# Redesigning a nanobody against an Mrr-like domain protein

The target is the restriction system protein Mrr-like N-terminal domain-containing protein from the Parcubacteria group.

Target sequence: MFKSSFPGKWGVEDLIVFSLYLSGKDKKQGLDFEDLTNECFKNFPQVFCLKKYPVWPDTRKLDRPLRDLRRKGLIKNDIKWRFFLTAKGEKIAREASKLLSQKKLFNF

Starting nanobody, numbered sequentially along the chain: QVQLQESGGGLVQAGGSLRLSCAASGNTSLIGVMGWYRQAPGKEREFVAAITTNGNTLYADSVKGRFTISRDNAKNTVYLQMNSLKPEDTAVYYCASLATGYWGQGTQVTVSS

Backbone model:
Amino acid sequence: MFKSSFPGKWGVEDLIVFSLYLSGKDKKQGLDFEDLTNECFKNFPQVFCLKKYPVWPDTRKLDRPLRDLRRKGLIKNDIKWRFFLTAKGEKIAREASKLLSQKKLFNF
Amino acid sequence: QVQLQESGGGLVQAGGSLRLSCAASGNTSLIGVMGWYRQAPGKEREFVAAITTNGNTLYADSVKGRFTISRDNAKNTVYLQMNSLKPEDTAVYYCASLATGYWGQGTQVTVSS
């Protein structure tokens, strides 16, 4: 039985973009902050959990990355603060999905 | 730590079906996104399918429409239903926890023509 760590090629911003894309709600419905946090935490708990209490999400892990993603034009929000992928963000999410289809994302 | 154990592999004729299972144990609260990969002799390991904790799926183009990934979160088990199998699907199939980077030991699938 071989063990390998999850590769560090993806930063927190990439995981947020990918989680929003995988939710299927990135275009029309959007995800508010709490729903997006839950999506990220459920998909990548080792990144988005409280280190001392890993059954709970650490919402601080999204604060700066969400601000940066908006500044970079990868996500946008509506007046109710629901988050959506922009066209640029969707392009990055599709690229990440292709990388899952390639060995490069997971060292063995 | 998380341990992953694949089962359900075997020999099947082309056009046939198999269902793989991947049981997770240990620190299962951190499993997150799960996936299946495969490696044919002399080839690099390739992605097959992934499933989020909430049930959303992603498939490699080569298996889309023929394979279905599913999960039972209460049993910490992920399944891969493989239909319309082809000789080119012959490989060792590996289960992985994408969130933790842990891999199973693999289960052999052989599709005869």

Every structure here, and every gain, loss or tie in binding, is a computational estimate rather than a measurement.

## Step 1: threonine in place of Ala99

Problem: Ala99, in the binder's CDR3 loop, grazes target Phe6 and Asn43 through Gln46. Should we worry that threonine might wreck binding?

Solution: Yes, binding is predicted to worsen, so the starting design remains the baseline. No reliable bound arrangement emerges, perhaps because the loop, as it sits here, cannot accommodate a branched side chain.

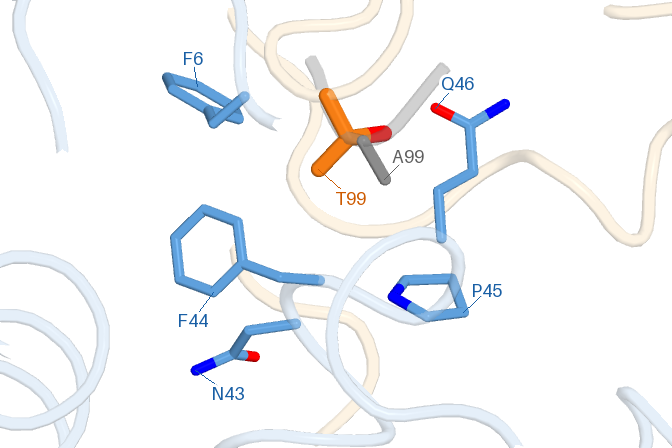
Threonine (orange) in place of Ala99 (gray), with target Phe6 and Asn43 through Gln46 (blue). Here and below, any dashes link polar atoms that lie close in one sampled model; the text counts only contacts that most of the models share.

## Step 2: methionine in place of Gly32

Problem: Gly32, in CDR1, lightly touches target Lys42, Asn43 and Pro45. Does methionine weaken or strengthen the association?

Solution: It weakens the predicted association and is dropped. The binder finds no convincing placement, possibly for lack of room at this position.

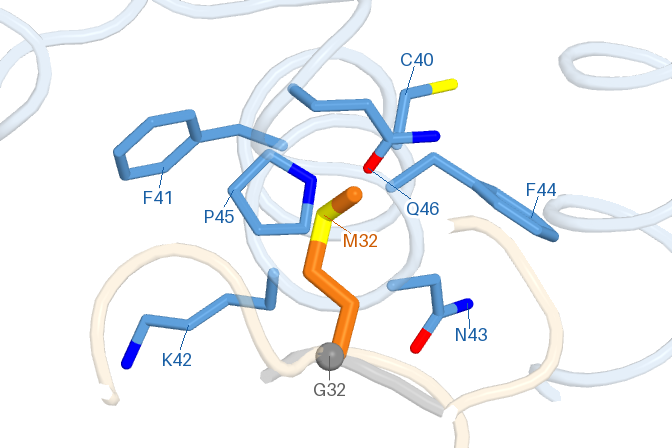
Methionine in place of Gly32, overlaid on the baseline's pose, with target Cys40 through Gln46.

## Step 3: serine in place of Gly32

Problem: Serine puts a small, polar side chain beside target Lys42, Asn43 and Pro45. Would you expect it to loosen the binder's hold?

Solution: Yes, the modelled hold loosens, and glycine stays. The placement is again uncertain, suggesting either very tight space or a backbone shape that favors glycine.

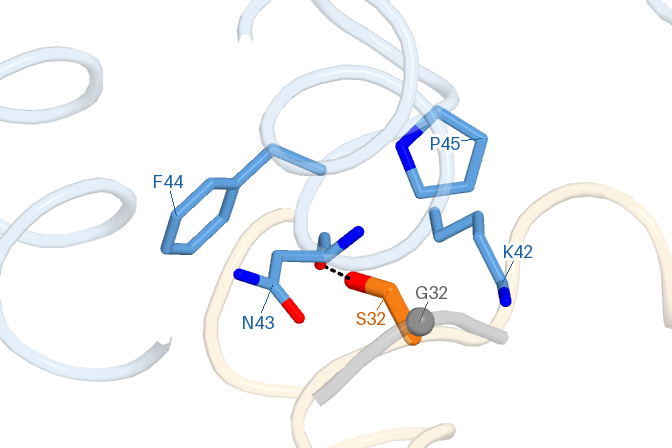
Serine in place of Gly32, with target Lys42 through Pro45.

## Step 4: leucine in place of Ile31

Problem: Ile31, in CDR1, only brushes target Pro45. Is there reason to fear that leucine will spoil binding?

Solution: No, predicted binding is about the same, and the baseline stands. The binder shifts and leucine makes no consistent contact, so this side chain probably contributes little.

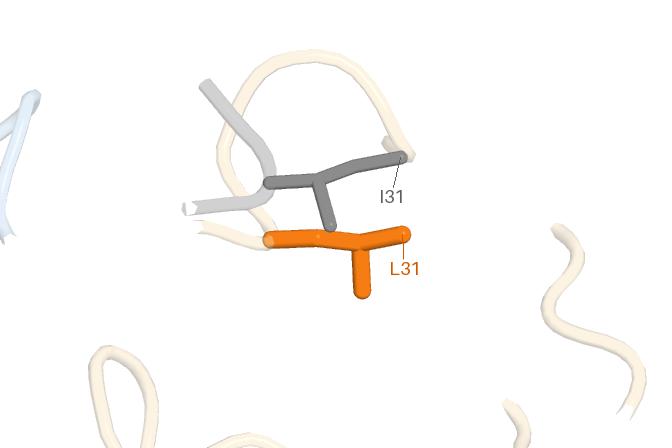
Leucine in place of Ile31, with no target residue near enough to draw.

## Step 5: tyrosine in place of Leu58, proline in place of Leu98

Problem: Leu58, in CDR2, skims target Ser97 and Leu100, while Leu98, in CDR3, rests against that same Leu100. Does this pair weaken or strengthen the association?

Solution: The computed association weakens, and neither replacement is kept. No dependable complex forms. Proline may constrain CDR3 awkwardly, but tyrosine's bulk could equally be responsible.

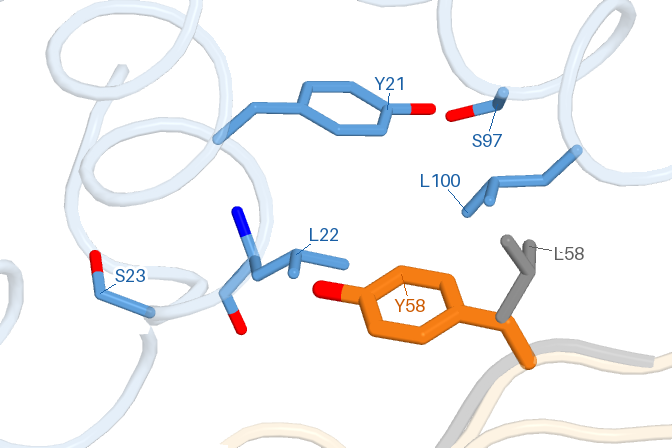
Tyrosine in place of Leu58, overlaid on the baseline's pose, with target Leu22, Ser97 and Leu100.

## Step 6: isoleucine, serine, glutamate and tryptophan in place of Leu30, Gly32, Ala99 and Tyr102

Problem: Binder Leu30, Gly32 and Ala99 lightly touch the target's Lys42 to Gln46 stretch, and Tyr102 leans on target Lys3. Would you expect these replacements to loosen the hold?

Solution: Yes, it is predicted to loosen, and the set is discarded. The binder's position becomes unclear. Ser32 was unfavorable alone and may be enough to explain this.

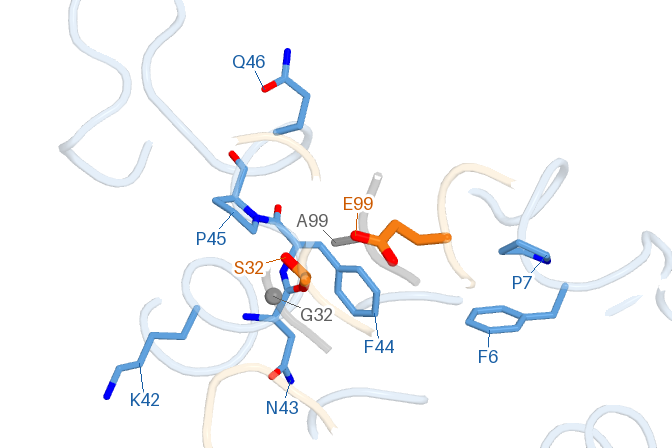
Serine and glutamate in place of Gly32 and Ala99, with target Phe6, Pro7 and Lys42 through Gln46.

## Step 7: leucine in place of Val33

Problem: Val33, in CDR1, sits against target Asn43, and their backbones share a hydrogen bond. Should we worry that leucine will disrupt binding?

Solution: No, it is expected to enhance binding and joins the baseline. Leu33 keeps the hydrogen bond and meets target Phe44, while binder Leu98 gains a backbone hydrogen bond with target Gly8. The longer hydrophobic side chain probably reaches the aromatic ring better.

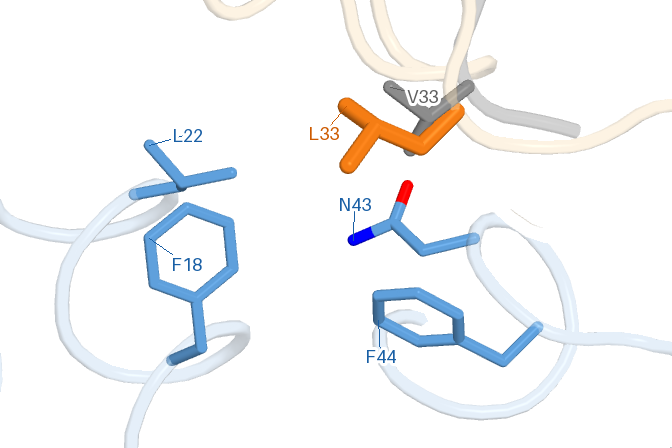
Leucine in place of Val33, with target Phe18, Leu22, Asn43 and Phe44.

## Step 8: threonine, glycine, asparagine and arginine in place of Ser29, Leu30, Ser97 and Gly101

Problem: In CDR1, Ser29 grazes target Pro45 and Leu30 lies against target Gln46. In CDR3, Ser97 and Gly101 brush target Phe6. Does this combination weaken or strengthen the association?

Solution: It weakens the modelled association and is set aside. Thr29 reaches target Val55, Gly30 loses the Gln46 contact, and Asn97 changes little. Arg101 presses on target Phe6 but approaches target Lys9. Repulsion between these positive charges and the lost packing are both plausible causes.

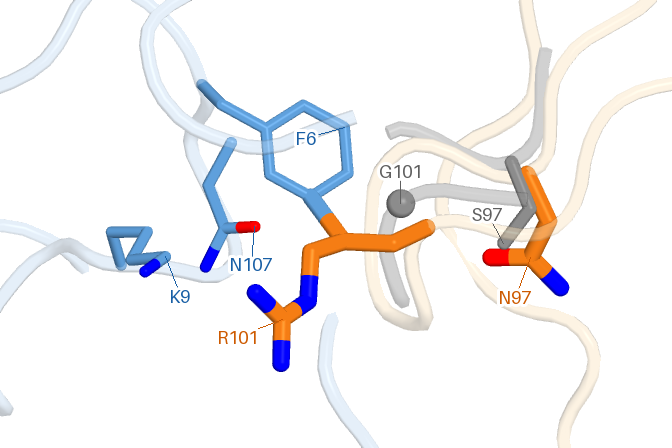
Arginine and asparagine in place of Gly101 and Ser97, with target Phe6, Lys9 and Asn107.

## Step 9: isoleucine in place of Leu98

Problem: The backbone of Leu98 hydrogen-bonds with target Gly8. Would you expect isoleucine to loosen the hold?

Solution: No, the predicted hold is essentially unchanged, and leucine stays. Ile98 loses that bond and only skims target Leu100, which suggests the bond matters little.

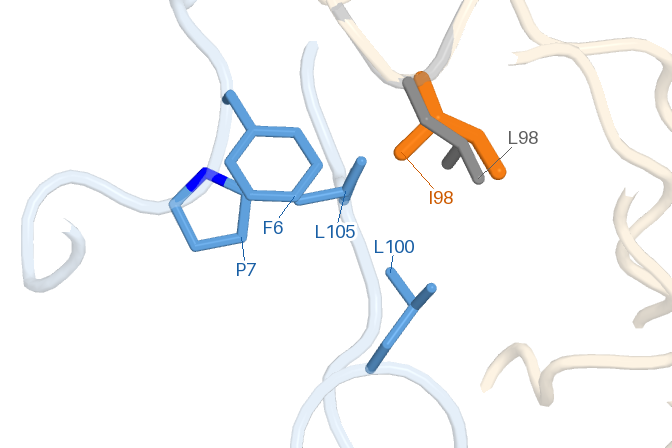
Isoleucine in place of Leu98, with target Phe6, Pro7, Leu100 and Leu105.

## Step 10: isoleucine in place of Leu30, proline in place of Gly101

Problem: Leu30 rests on target Gln46, and Gly101 just reaches target Phe6. Might these replacements wreck binding?

Solution: No, computed binding improves, and both carry forward. Ile30 keeps the Gln46 contact, Pro101 has no stable partner, and binder Leu98 loses its bond to target Gly8. These contacts do not explain the gain.

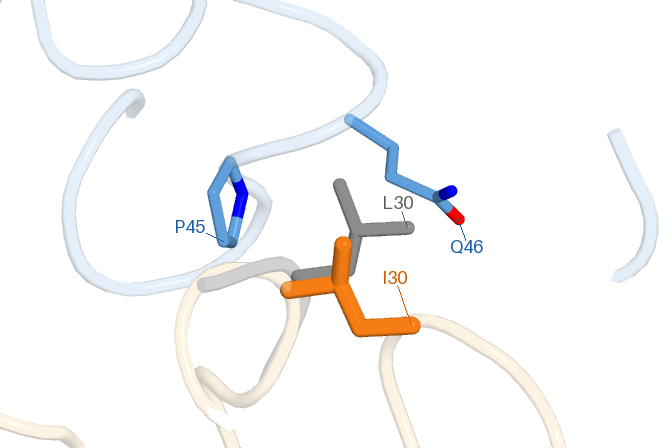
Isoleucine in place of Leu30, with target Pro45 and Gln46.

## Step 11: proline in place of Thr53

Problem: Thr53, in CDR2, lies against target Lys42 and hydrogen-bonds to its backbone, while its own backbone bonds to target Asn43. Does proline weaken or strengthen the association?

Solution: It strengthens the predicted association and enters the baseline. Pro53 gives up those hydrogen bonds but nestles against both residues. Its rigid ring may hold the loop in a suitable shape.

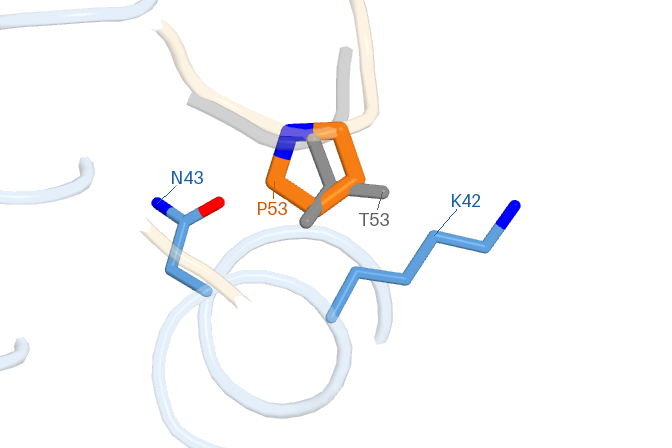
Proline in place of Thr53, with target Lys42 and Asn43.

## Step 12: threonine in place of Ala99

Problem: In the current baseline, Ala99 sits against target Phe44. Would you expect threonine to loosen the hold here?

Solution: Yes, the modelled hold loosens, so alanine remains. Thr99 still meets Phe44, but binder Leu58 loses its packing against target Leu22. The extra bulk may nudge the binder out of position.

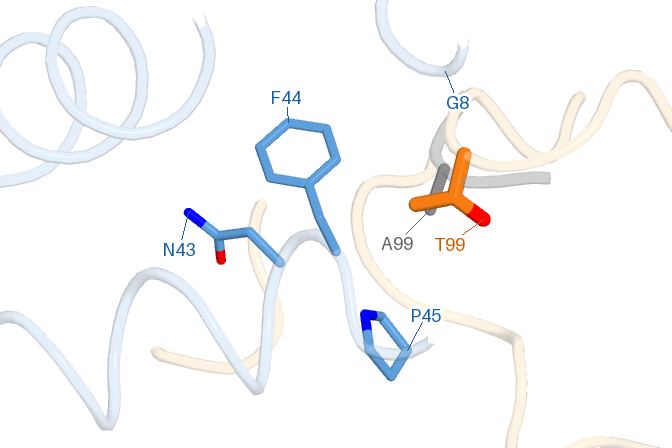
Threonine in place of Ala99, with target Gly8, Asn43, Phe44 and Pro45.

## Step 13: isoleucine in place of Thr100

Problem: Thr100, in CDR3, hydrogen-bonds to target Gln46. Should we be concerned that isoleucine will damage binding?

Solution: No, it seems to leave predicted binding alone, and the baseline stands. Ile100 rests against Gln46 instead, so packing may make up for the lost hydrogen bond.

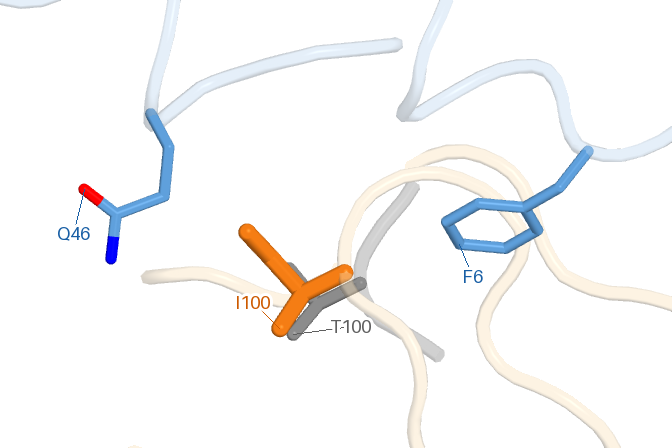
Isoleucine in place of Thr100, with target Phe6 and Gln46.

## Step 14: phenylalanine in place of Gly32

Problem: Gly32 still makes glancing contact with target Lys42, Asn43 and Pro45. Does an aromatic ring here weaken or strengthen the association?

Solution: It greatly weakens the computed association and is rejected. As with methionine and serine, no credible placement emerges, reinforcing the inference that this position needs glycine.

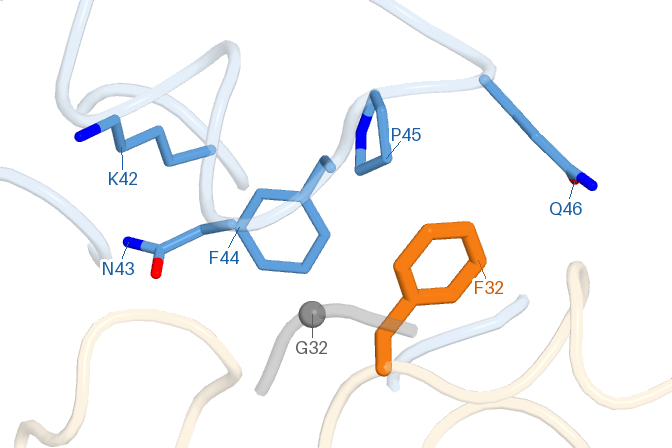
Phenylalanine in place of Gly32, with target Lys42 through Gln46.

## Step 15: threonine, isoleucine, threonine and glycine in place of Asn54, Leu98, Ala99 and Pro101

Problem: Asn54, in CDR2, hydrogen-bonds to target Glu39. In this baseline, Leu98 again has its backbone bond with target Gly8, while Ala99 and Pro101 lean on target Phe44 and Phe6 respectively. Would you expect this set to loosen the hold?

Solution: No, the predicted hold tightens, and the whole set is adopted. Thr54 both bonds to and packs against Glu39. CDR3 now engages the target's tail: Ile98 packs against Phe106, Ile98 and Gly101 form backbone hydrogen bonds with it, and Thr99 forms one with Phe108. Thr99 also touches target Phe44 and bonds to the backbone of target Asn43.

Elsewhere, binder Arg45 meets target Lys103, and binder Asn56 loses a hydrogen bond to target Glu39. Binder Leu33 now rests on target Asn43, giving up its backbone bond and Phe44 contact.

Glycine's flexibility may let CDR3 pair with the tail, but no single replacement can take the credit. Alone, Thr99 was unfavorable and Ile98 neutral, so context appears to matter.

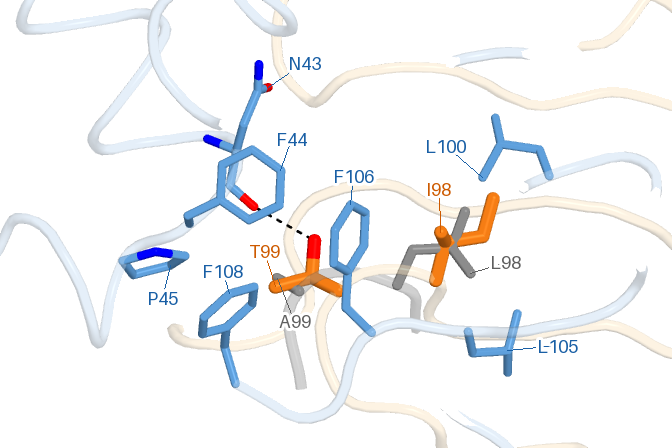
Threonine and isoleucine in place of Ala99 and Leu98, with target Asn43, Phe44, Phe106 and Phe108.

## Step 16: arginine in place of Ile98

Problem: Ile98 holds target Phe106 through packing and backbone hydrogen bonding. Should we worry that arginine might wreck binding?

Solution: Yes, binding is predicted to worsen sharply, and isoleucine stays. No trustworthy complex emerges. A long, charged side chain probably suits this hydrophobic patch poorly.

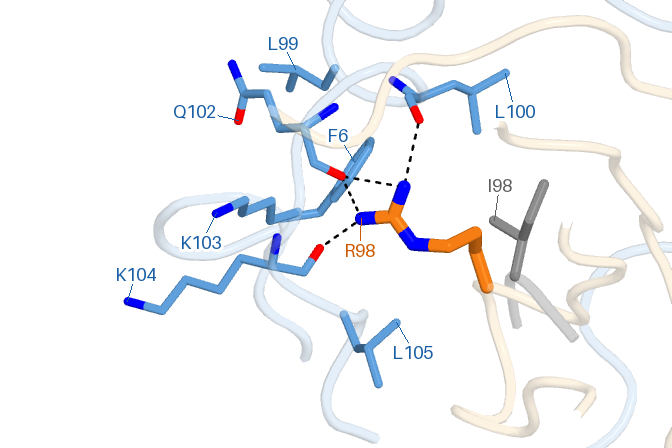
Arginine in place of Ile98, with target Phe6, Leu100, Lys103 and Leu105.

## Step 17: threonine in place of Ile30

Problem: Ile30 lies against target Gln46. Does threonine weaken or strengthen the association?

Solution: It does neither appreciably in the prediction, so the baseline stands. Thr30 keeps the contact, and binder Thr99 gains a backbone hydrogen bond with target Asn107. Threonine's similar branching may be enough beside a polar glutamine.

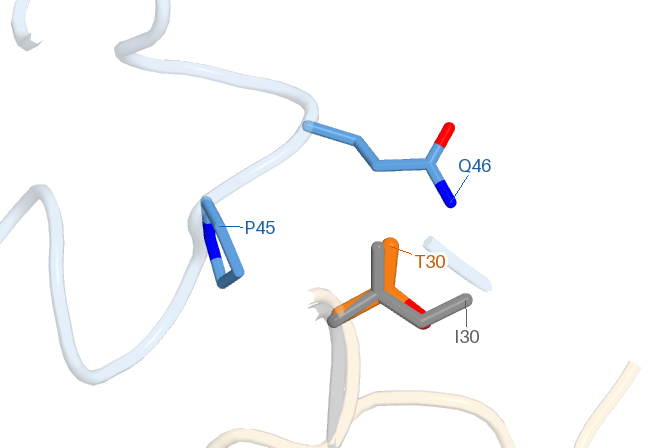
Threonine in place of Ile30, with target Pro45 and Gln46.

## What this target wants from a binder

The best design comes from step 15 and is predicted to bind far better than the start. It carries Ile30, Leu33, Pro53, Thr54, Ile98 and Thr99, with position 101 back to glycine.

Final sequence: QVQLQESGGGLVQAGGSLRLSCAASGNTSIIGLMGWYRQAPGKEREFVAAITPTGNTLYADSVKGRFTISRDNAKNTVYLQMNSLKPEDTAVYYCASITTGYWGQGTQVTVSS

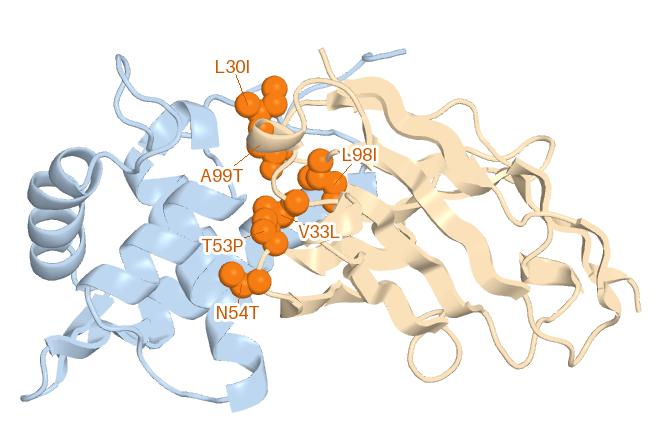
The final complex, with the target pale blue, the binder pale orange and side chains that differ from the start as orange spheres.

The predictions favor a close fit around target Glu39 to Gln46. On the binder, that means a branched side chain at 30, glycine at 32, leucine at 33, proline at 53 and a small hydrogen-bonding residue at 54. Binder Thr52 and Asn56 cover nearby target Leu22.

They also favor a CDR3 that pairs its backbone with target Phe106 and Phe108, using hydrophobic Ile98 together with Thr99 and Gly101. The unedited framework adds support: binder Tyr37, Phe47 and Trp103 cover target Leu100 and Leu105, and binder Glu44 forms a salt bridge with target Lys103.

The predictions disfavor replacing Gly32, putting arginine at 98, and introducing Thr99 on its own. A positive charge near target Lys9 is also suspect, though it was never tested alone.